The target is a nuclear transport factor 2 family protein from Acidimicrobiia.

Target sequence: MREDAAMAGDTGGEHAASRNETSAESVVRAYWERVWLERDLDALEDLIADPLVRHTAEGTLSLTRREFRLRLADAFEMVRATEVSIDAITADGPTVWIRLTLRGVSLATAAPMSLAWLAQYRIEAGRIAELWALHQPGTDWSTR

Starting nanobody, numbered sequentially along its chain: EVQLVESGGGLVQAGGSLRLSCVASGIAYTFQFAAWYRQPPGNERDWVATIYGDKLEYADSVKGRFTVSRDNAKNTLYLQMNSLEPEDTATYYCWDFFLGIWGQGTLVTVSS

Backbone model:
Amino acid sequence: MREDAAMAGDTGGEHAASRNETSAESVVRAYWERVWLERDLDALEDLIADPLVRHTAEGTLSLTRREFRLRLADAFEMVRATEVSIDAITADGPTVWIRLTLRGVSLATAAPMSLAWLAQYRIEAGRIAELWALHQPGTDWSTR
Amino acid sequence: EVQLVESGGGLVQAGGSLRLSCVASGIAYTFQFAAWYRQPPGNERDWVATIYGDKLEYADSVKGRFTVSRDNAKNTLYLQMNSLEPEDTATYYCWDFFLGIWGQGTLVTVSS
């Protein structure tokens, strides 16, 4: 109604961006924080569609949420993420583009690890339904 | 369906060598972040070695004796095991971080 339109459009782009920012972009930010930094695999129920379709250089996989959870549990036995640096993020409707660096440590040796991650996500019904990613182990794109 | 398949295990005398292979079946594949584990009879699975980008990491018990390598043209990850000891007796598994899967394992027995 006119009250909502006046409040939304009255104060410029920052208020509109704040009100609209909570959809697709916030799902992707929450995935990296809750799942990777907090190691909260129960968050997958809120954040990941069933199934999830994943396209990487390794090929395309369609994974149930349960399958994805089990694979992440195995990954968490190898690596503890210590920081996620979101170097760039842009959303257009249900589509999110992100460039980030994941930093962590090897649980076997305590050696530092990093992973550069460039991805497109498709959000559906408030969850990540599909992703296209390129990743580079040992690279940290956050510097400079 | 993608599978990791280990091979190259067998019976070898102490001091001997074996080369294990791990092949990703069903796709053309480059191992960018992968590991070898082993499970000695009656014991828990132990980490052996990791390949991670250009970096190689080894458990202290195998440093200087084991070497990880890959051949991308063959979709294969290798574990070269030299100067084998009876304590190296185990089922050896490969694991890939991005595929998120384990192989079925290959048995290595080192006799004294």

Every structure and binding effect here is computed rather than measured.

## Gly53Tyr

What does Gly53Tyr do in the binder's CDR2?

Predicted binding is essentially unchanged. Glycine only grazes the target's Pro137, whereas tyrosine rests against Pro137 and Gly138. The extra contact brings no evident benefit, and the starting design remains the running best.

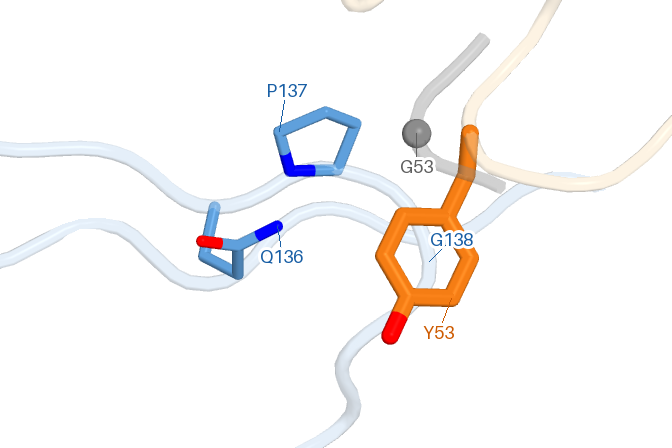
Gly53Tyr, with the old residue in gray, the new in orange, and target Gln136, Pro137 and Gly138 in blue. These views use one predicted model apiece and draw its polar contacts as dashes; the text follows the consensus of the predictions, so the two can differ.

## Phe33Asp

How does Phe33Asp, in CDR1, fare?

It underperforms badly in silico. Phenylalanine lies against the target's Met78, Val79 and Met113, while the aspartate cannot be placed reliably. A short, charged side chain probably suits this nonpolar patch poorly.

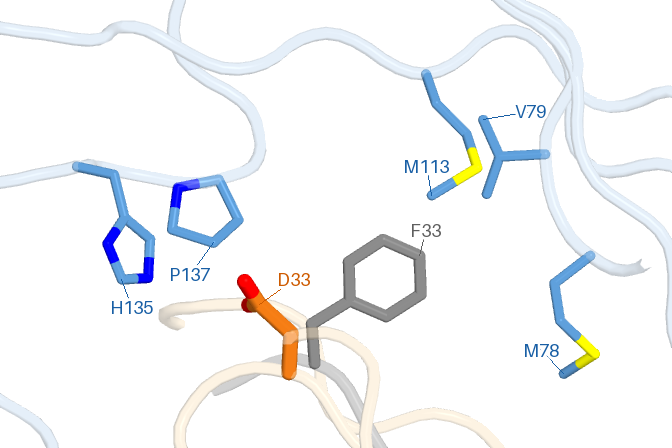
Phe33Asp beside target Met78, Val79 and Met113.

## Ile27Lys

What about Ile27Lys, also in CDR1?

Predicted binding is improved, and this mutant becomes the running best. Isoleucine hardly reaches the target's Glu58; lysine lies against it and hydrogen-bonds to the backbone of neighboring Ala57. Its reach and amino group likely explain the gain, perhaps helped by a positive charge near the glutamate.

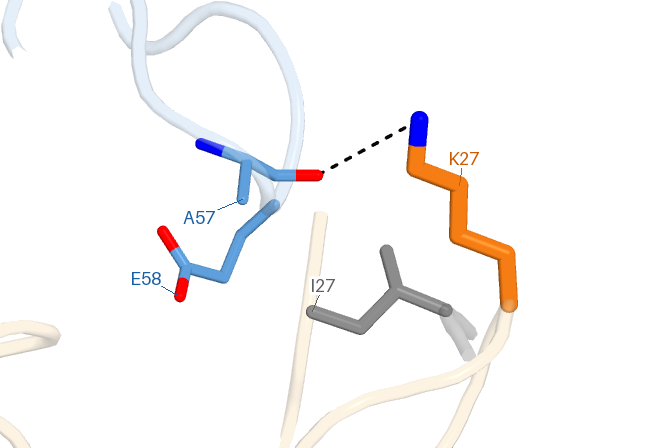
Ile27Lys near target Ala57 and Glu58, with the old binder overlaid on the new pose.

## Phe98Ala

What happens when Phe98Ala removes a ring from CDR3?

The mutant is expected to be a weaker binder than the running best. Its backbone still hydrogen-bonds to the target's Arg54, but alanine loses the ring's contacts with Leu115, His135 and Pro137. The binder's Phe33 and Phe97 take up some of that surface, apparently too little to compensate, and Phe33 leaves target Val79.

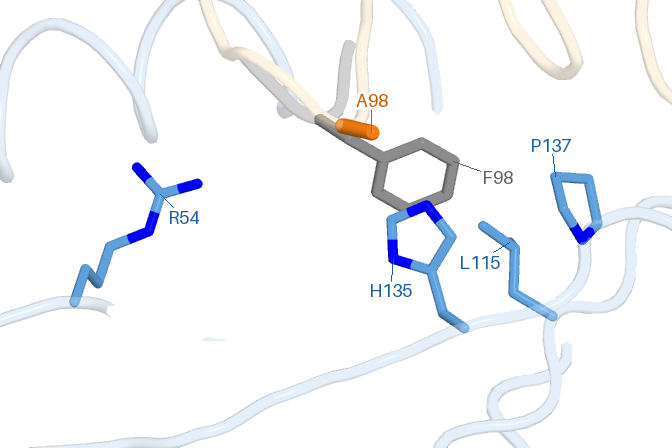
Phe98Ala with target Arg54, Leu115, His135 and Pro137.

## Phe98His

How does a polar ring compare, in Phe98His?

It is far inferior to the running best by the score. Histidine touches and hydrogen-bonds to the target's His135, but gives up Leu115, Pro137 and the backbone bond to Arg54. Losing both that bond and the nonpolar packing may explain why the penalty exceeds alanine's.

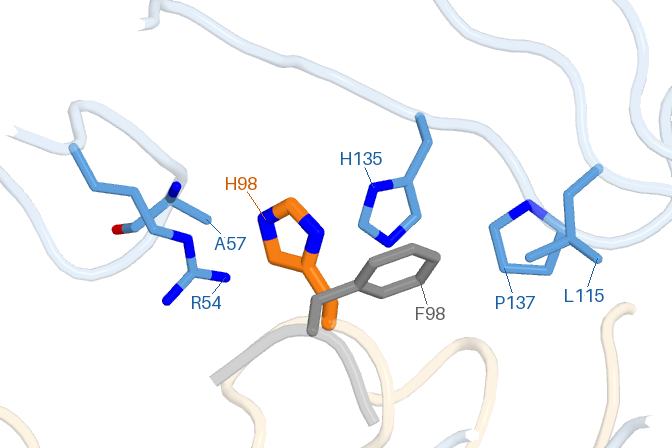
Phe98His among target Arg54, Leu115, His135 and Pro137.

## Phe33Trp

What comes of enlarging a CDR1 ring with Phe33Trp?

Predicted binding stays about level, so Phe33 is retained. Tryptophan keeps contact with the target's Val79 and Met113 and trades Met78 for Pro137. Taken with the aspartate result, this suggests that the site wants a large hydrophobic group and accepts either ring.

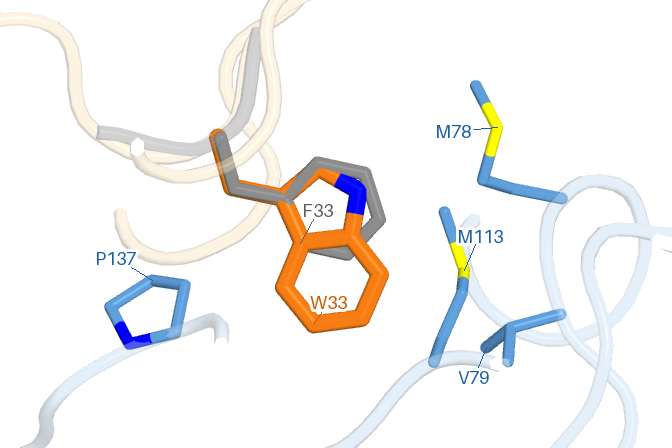
Phe33Trp with target Met78, Val79, Met113 and Pro137.

## Tyr52Ala

How does the design respond to Tyr52Ala in CDR2?

Predicted binding is sharply reduced. Tyrosine sits against the target's Met113, Pro137 and Gly138 and hydrogen-bonds to the backbones of Ser114 and Gly138. Alanine makes no lasting contact, so the loss probably reflects both the missing ring and its hydroxyl.

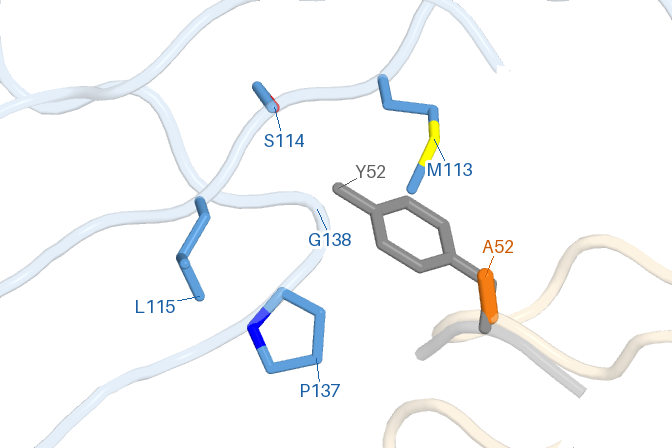
Tyr52Ala near target Met113, Ser114, Pro137 and Gly138.

## Phe98Leu

What does an aliphatic side chain do in CDR3, with Phe98Leu?

This mutant underperforms the running best in silico. Leucine preserves the backbone bond to target Arg54 and the contacts with His135 and Pro137, but misses Leu115. A new hydrogen bond from binder Gln32 to target Gln136 does not appear to make up for the reduced coverage.

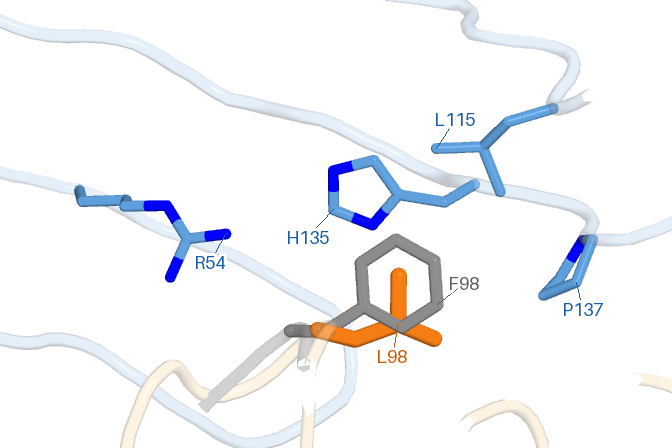
Phe98Leu beside target Arg54, Leu115, His135 and Pro137.

## Trp95Val

What is the effect of Trp95Val, at the base of CDR3?

The two designs are about equal by the score, and Trp95 stays. Tryptophan spans the target's Asp74, Ala75 and Met78 along a helix; valine reaches only Met78. The binder's Tyr37 and Glu57 also lose contacts, but its Phe97 gains target Met78, Val79 and Leu115, which may offset the losses.

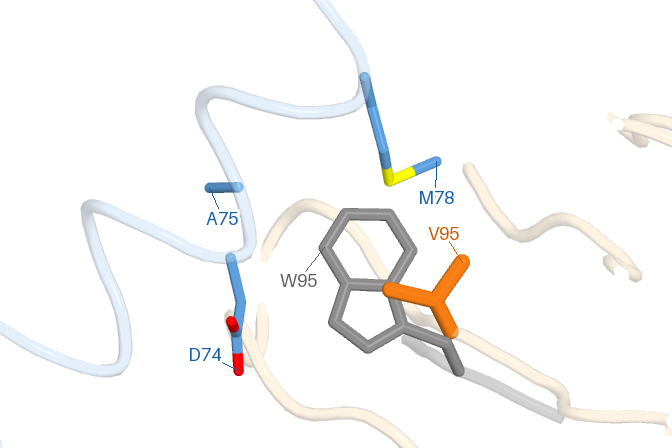
Trp95Val with target Asp74, Ala75 and Met78.

## Tyr29Phe

What follows when Tyr29Phe takes a hydroxyl off CDR1?

The mutant outperforms the running best in silico, so Phe29 is carried forward with Lys27. Both rings lean on the target's Glu58, and the contacts do not explain the gain.

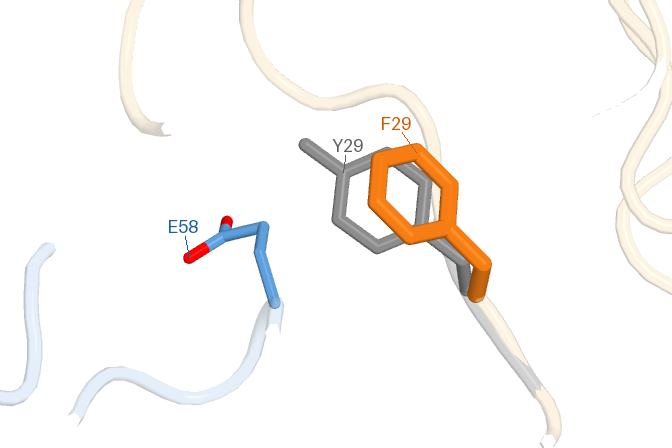
Tyr29Phe next to target Glu58.

## Phe97Ile

How does Phe97Ile, in CDR3, turn out?

A much weaker binder is expected. Phenylalanine touches the target's Trp36, Ala75 and Val79, while isoleucine keeps only Ala75. The shorter, branched side chain seems unable to span this hydrophobic patch. Binder Asp96 also comes near the similarly charged target Glu58, though its part in the result is unclear.

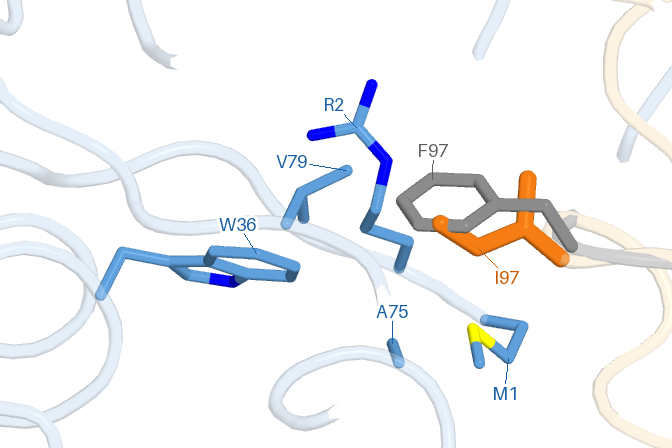
Phe97Ile among target Trp36, Ala75 and Val79.

## Gly100Glu

What if Gly100Glu adds an acid to CDR3?

Predicted binding is greatly reduced. Glycine just brushes the target's Arg71, whereas glutamate rests against it and forms a salt bridge with Arg54. These favorable-looking contacts do not account for the drop. The loop may need glycine's backbone freedom, or stripping water from the charge may cost more than the bridge returns.

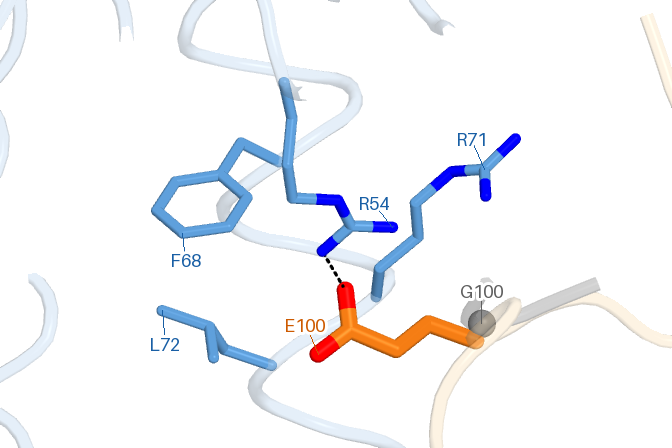
Gly100Glu near target Arg54, Phe68, Arg71 and Leu72.

## Phe98Leu alongside Phe29

How does Phe98Leu behave now that the binder carries Phe29?

It is again inferior by the score. The backbone bond to target Arg54 survives, and this time leucine contacts Leu115 and His135 but lacks the ring's contacts with Glu58 and Pro137. In both backgrounds it covers only part of phenylalanine's footprint, a likely reason for the shortfall.

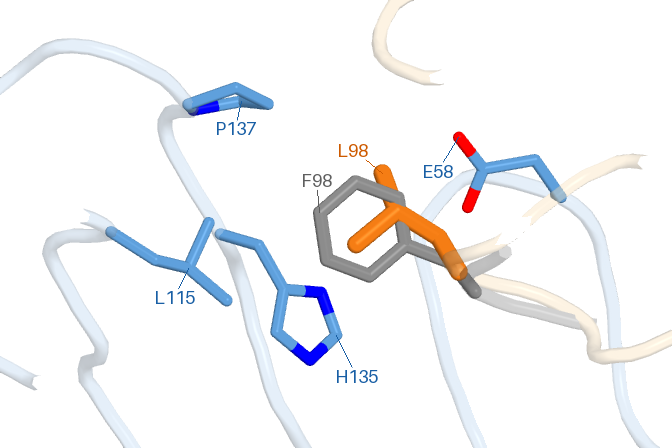
Phe98Leu with target Glu58, Leu115, His135 and Pro137.

## Leu99Thr

What does Leu99Thr do, one position along CDR3?

It improves predicted binding and joins Lys27 and Phe29 in the running best. Like leucine, threonine touches the target's Glu58 and Leu61 and hydrogen-bonds through its backbone to Arg71, so the contacts leave the gain unexplained. A smaller, polar residue may suit these partly charged surroundings. The gain comes even though binder Asp96 now sits close to target Glu58.

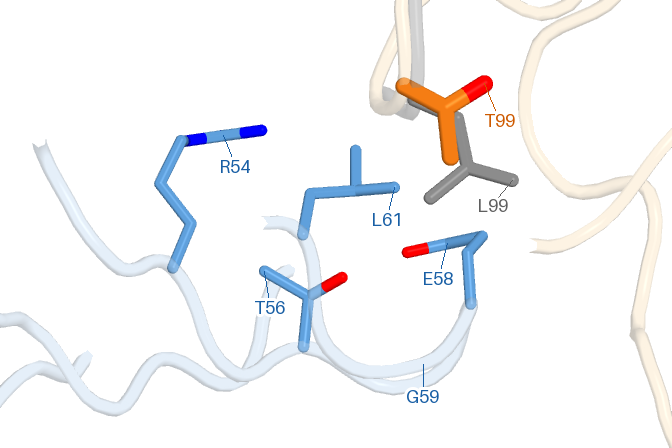
Leu99Thr beside target Arg54, Glu58 and Leu61.

## Gly53Asn

Where does Gly53Asn, in CDR2, leave the design?

Predicted binding is about the same, and glycine is kept. Asparagine turns a glancing contact with the target's Pro137 into closer packing and a hydrogen bond to its backbone. As with tyrosine here, added contact yields no clear advantage.

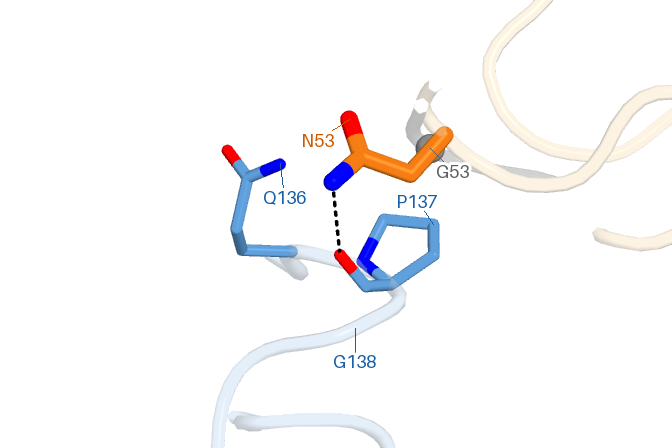
Gly53Asn near target Gln136, Pro137 and Gly138.

## The resulting design

Which design comes out best overall?

The nanobody carrying Ile27Lys, Tyr29Phe and Leu99Thr far outperforms the starting design in silico, and its interface is modelled with confidence.

Final sequence: EVQLVESGGGLVQAGGSLRLSCVASGKAFTFQFAAWYRQPPGNERDWVATIYGDKLEYADSVKGRFTVSRDNAKNTLYLQMNSLEPEDTATYYCWDFFTGIWGQGTLVTVSS

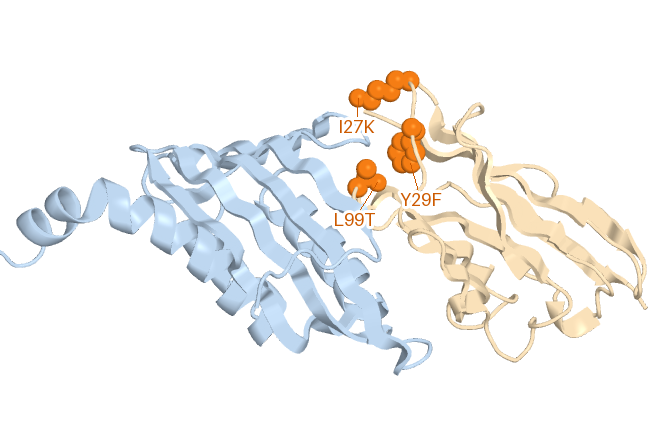
The final complex, with the target in pale blue, the binder in pale orange, and the side chains from Ile27Lys, Tyr29Phe and Leu99Thr as orange spheres.

## The target's preferences

What does this target want from a binder?

The predictions favor aromatic side chains at four binder positions. Position 33 takes phenylalanine or tryptophan against target Val79 and Met113. Tyr52 combines packing around target Pro137 with a hydrogen bond to the Ser114 backbone. Phe97 spans target Trp36, Ala75 and Val79, and Phe98 covers target Leu115, His135 and Pro137 while its backbone bonds to Arg54.

Around the target's Glu58 loop, where all three gains arise, the predictions prefer lysine at binder position 27, phenylalanine at 29 and threonine at 99. Positions 53 and 95 tolerate the replacements tried without benefiting. The binder's Tyr37, Trp47, Glu57 and Trp102 also make contact, but their importance is not directly tested.

The changes to avoid, by these predictions, are aspartate at 33, alanine at 52, isoleucine at 97, glutamate in place of Gly100, and alanine, leucine or histidine at 98. An added hydrogen bond or salt bridge does not by itself ensure better predicted binding, and the favored design keeps all four aromatic anchors in place.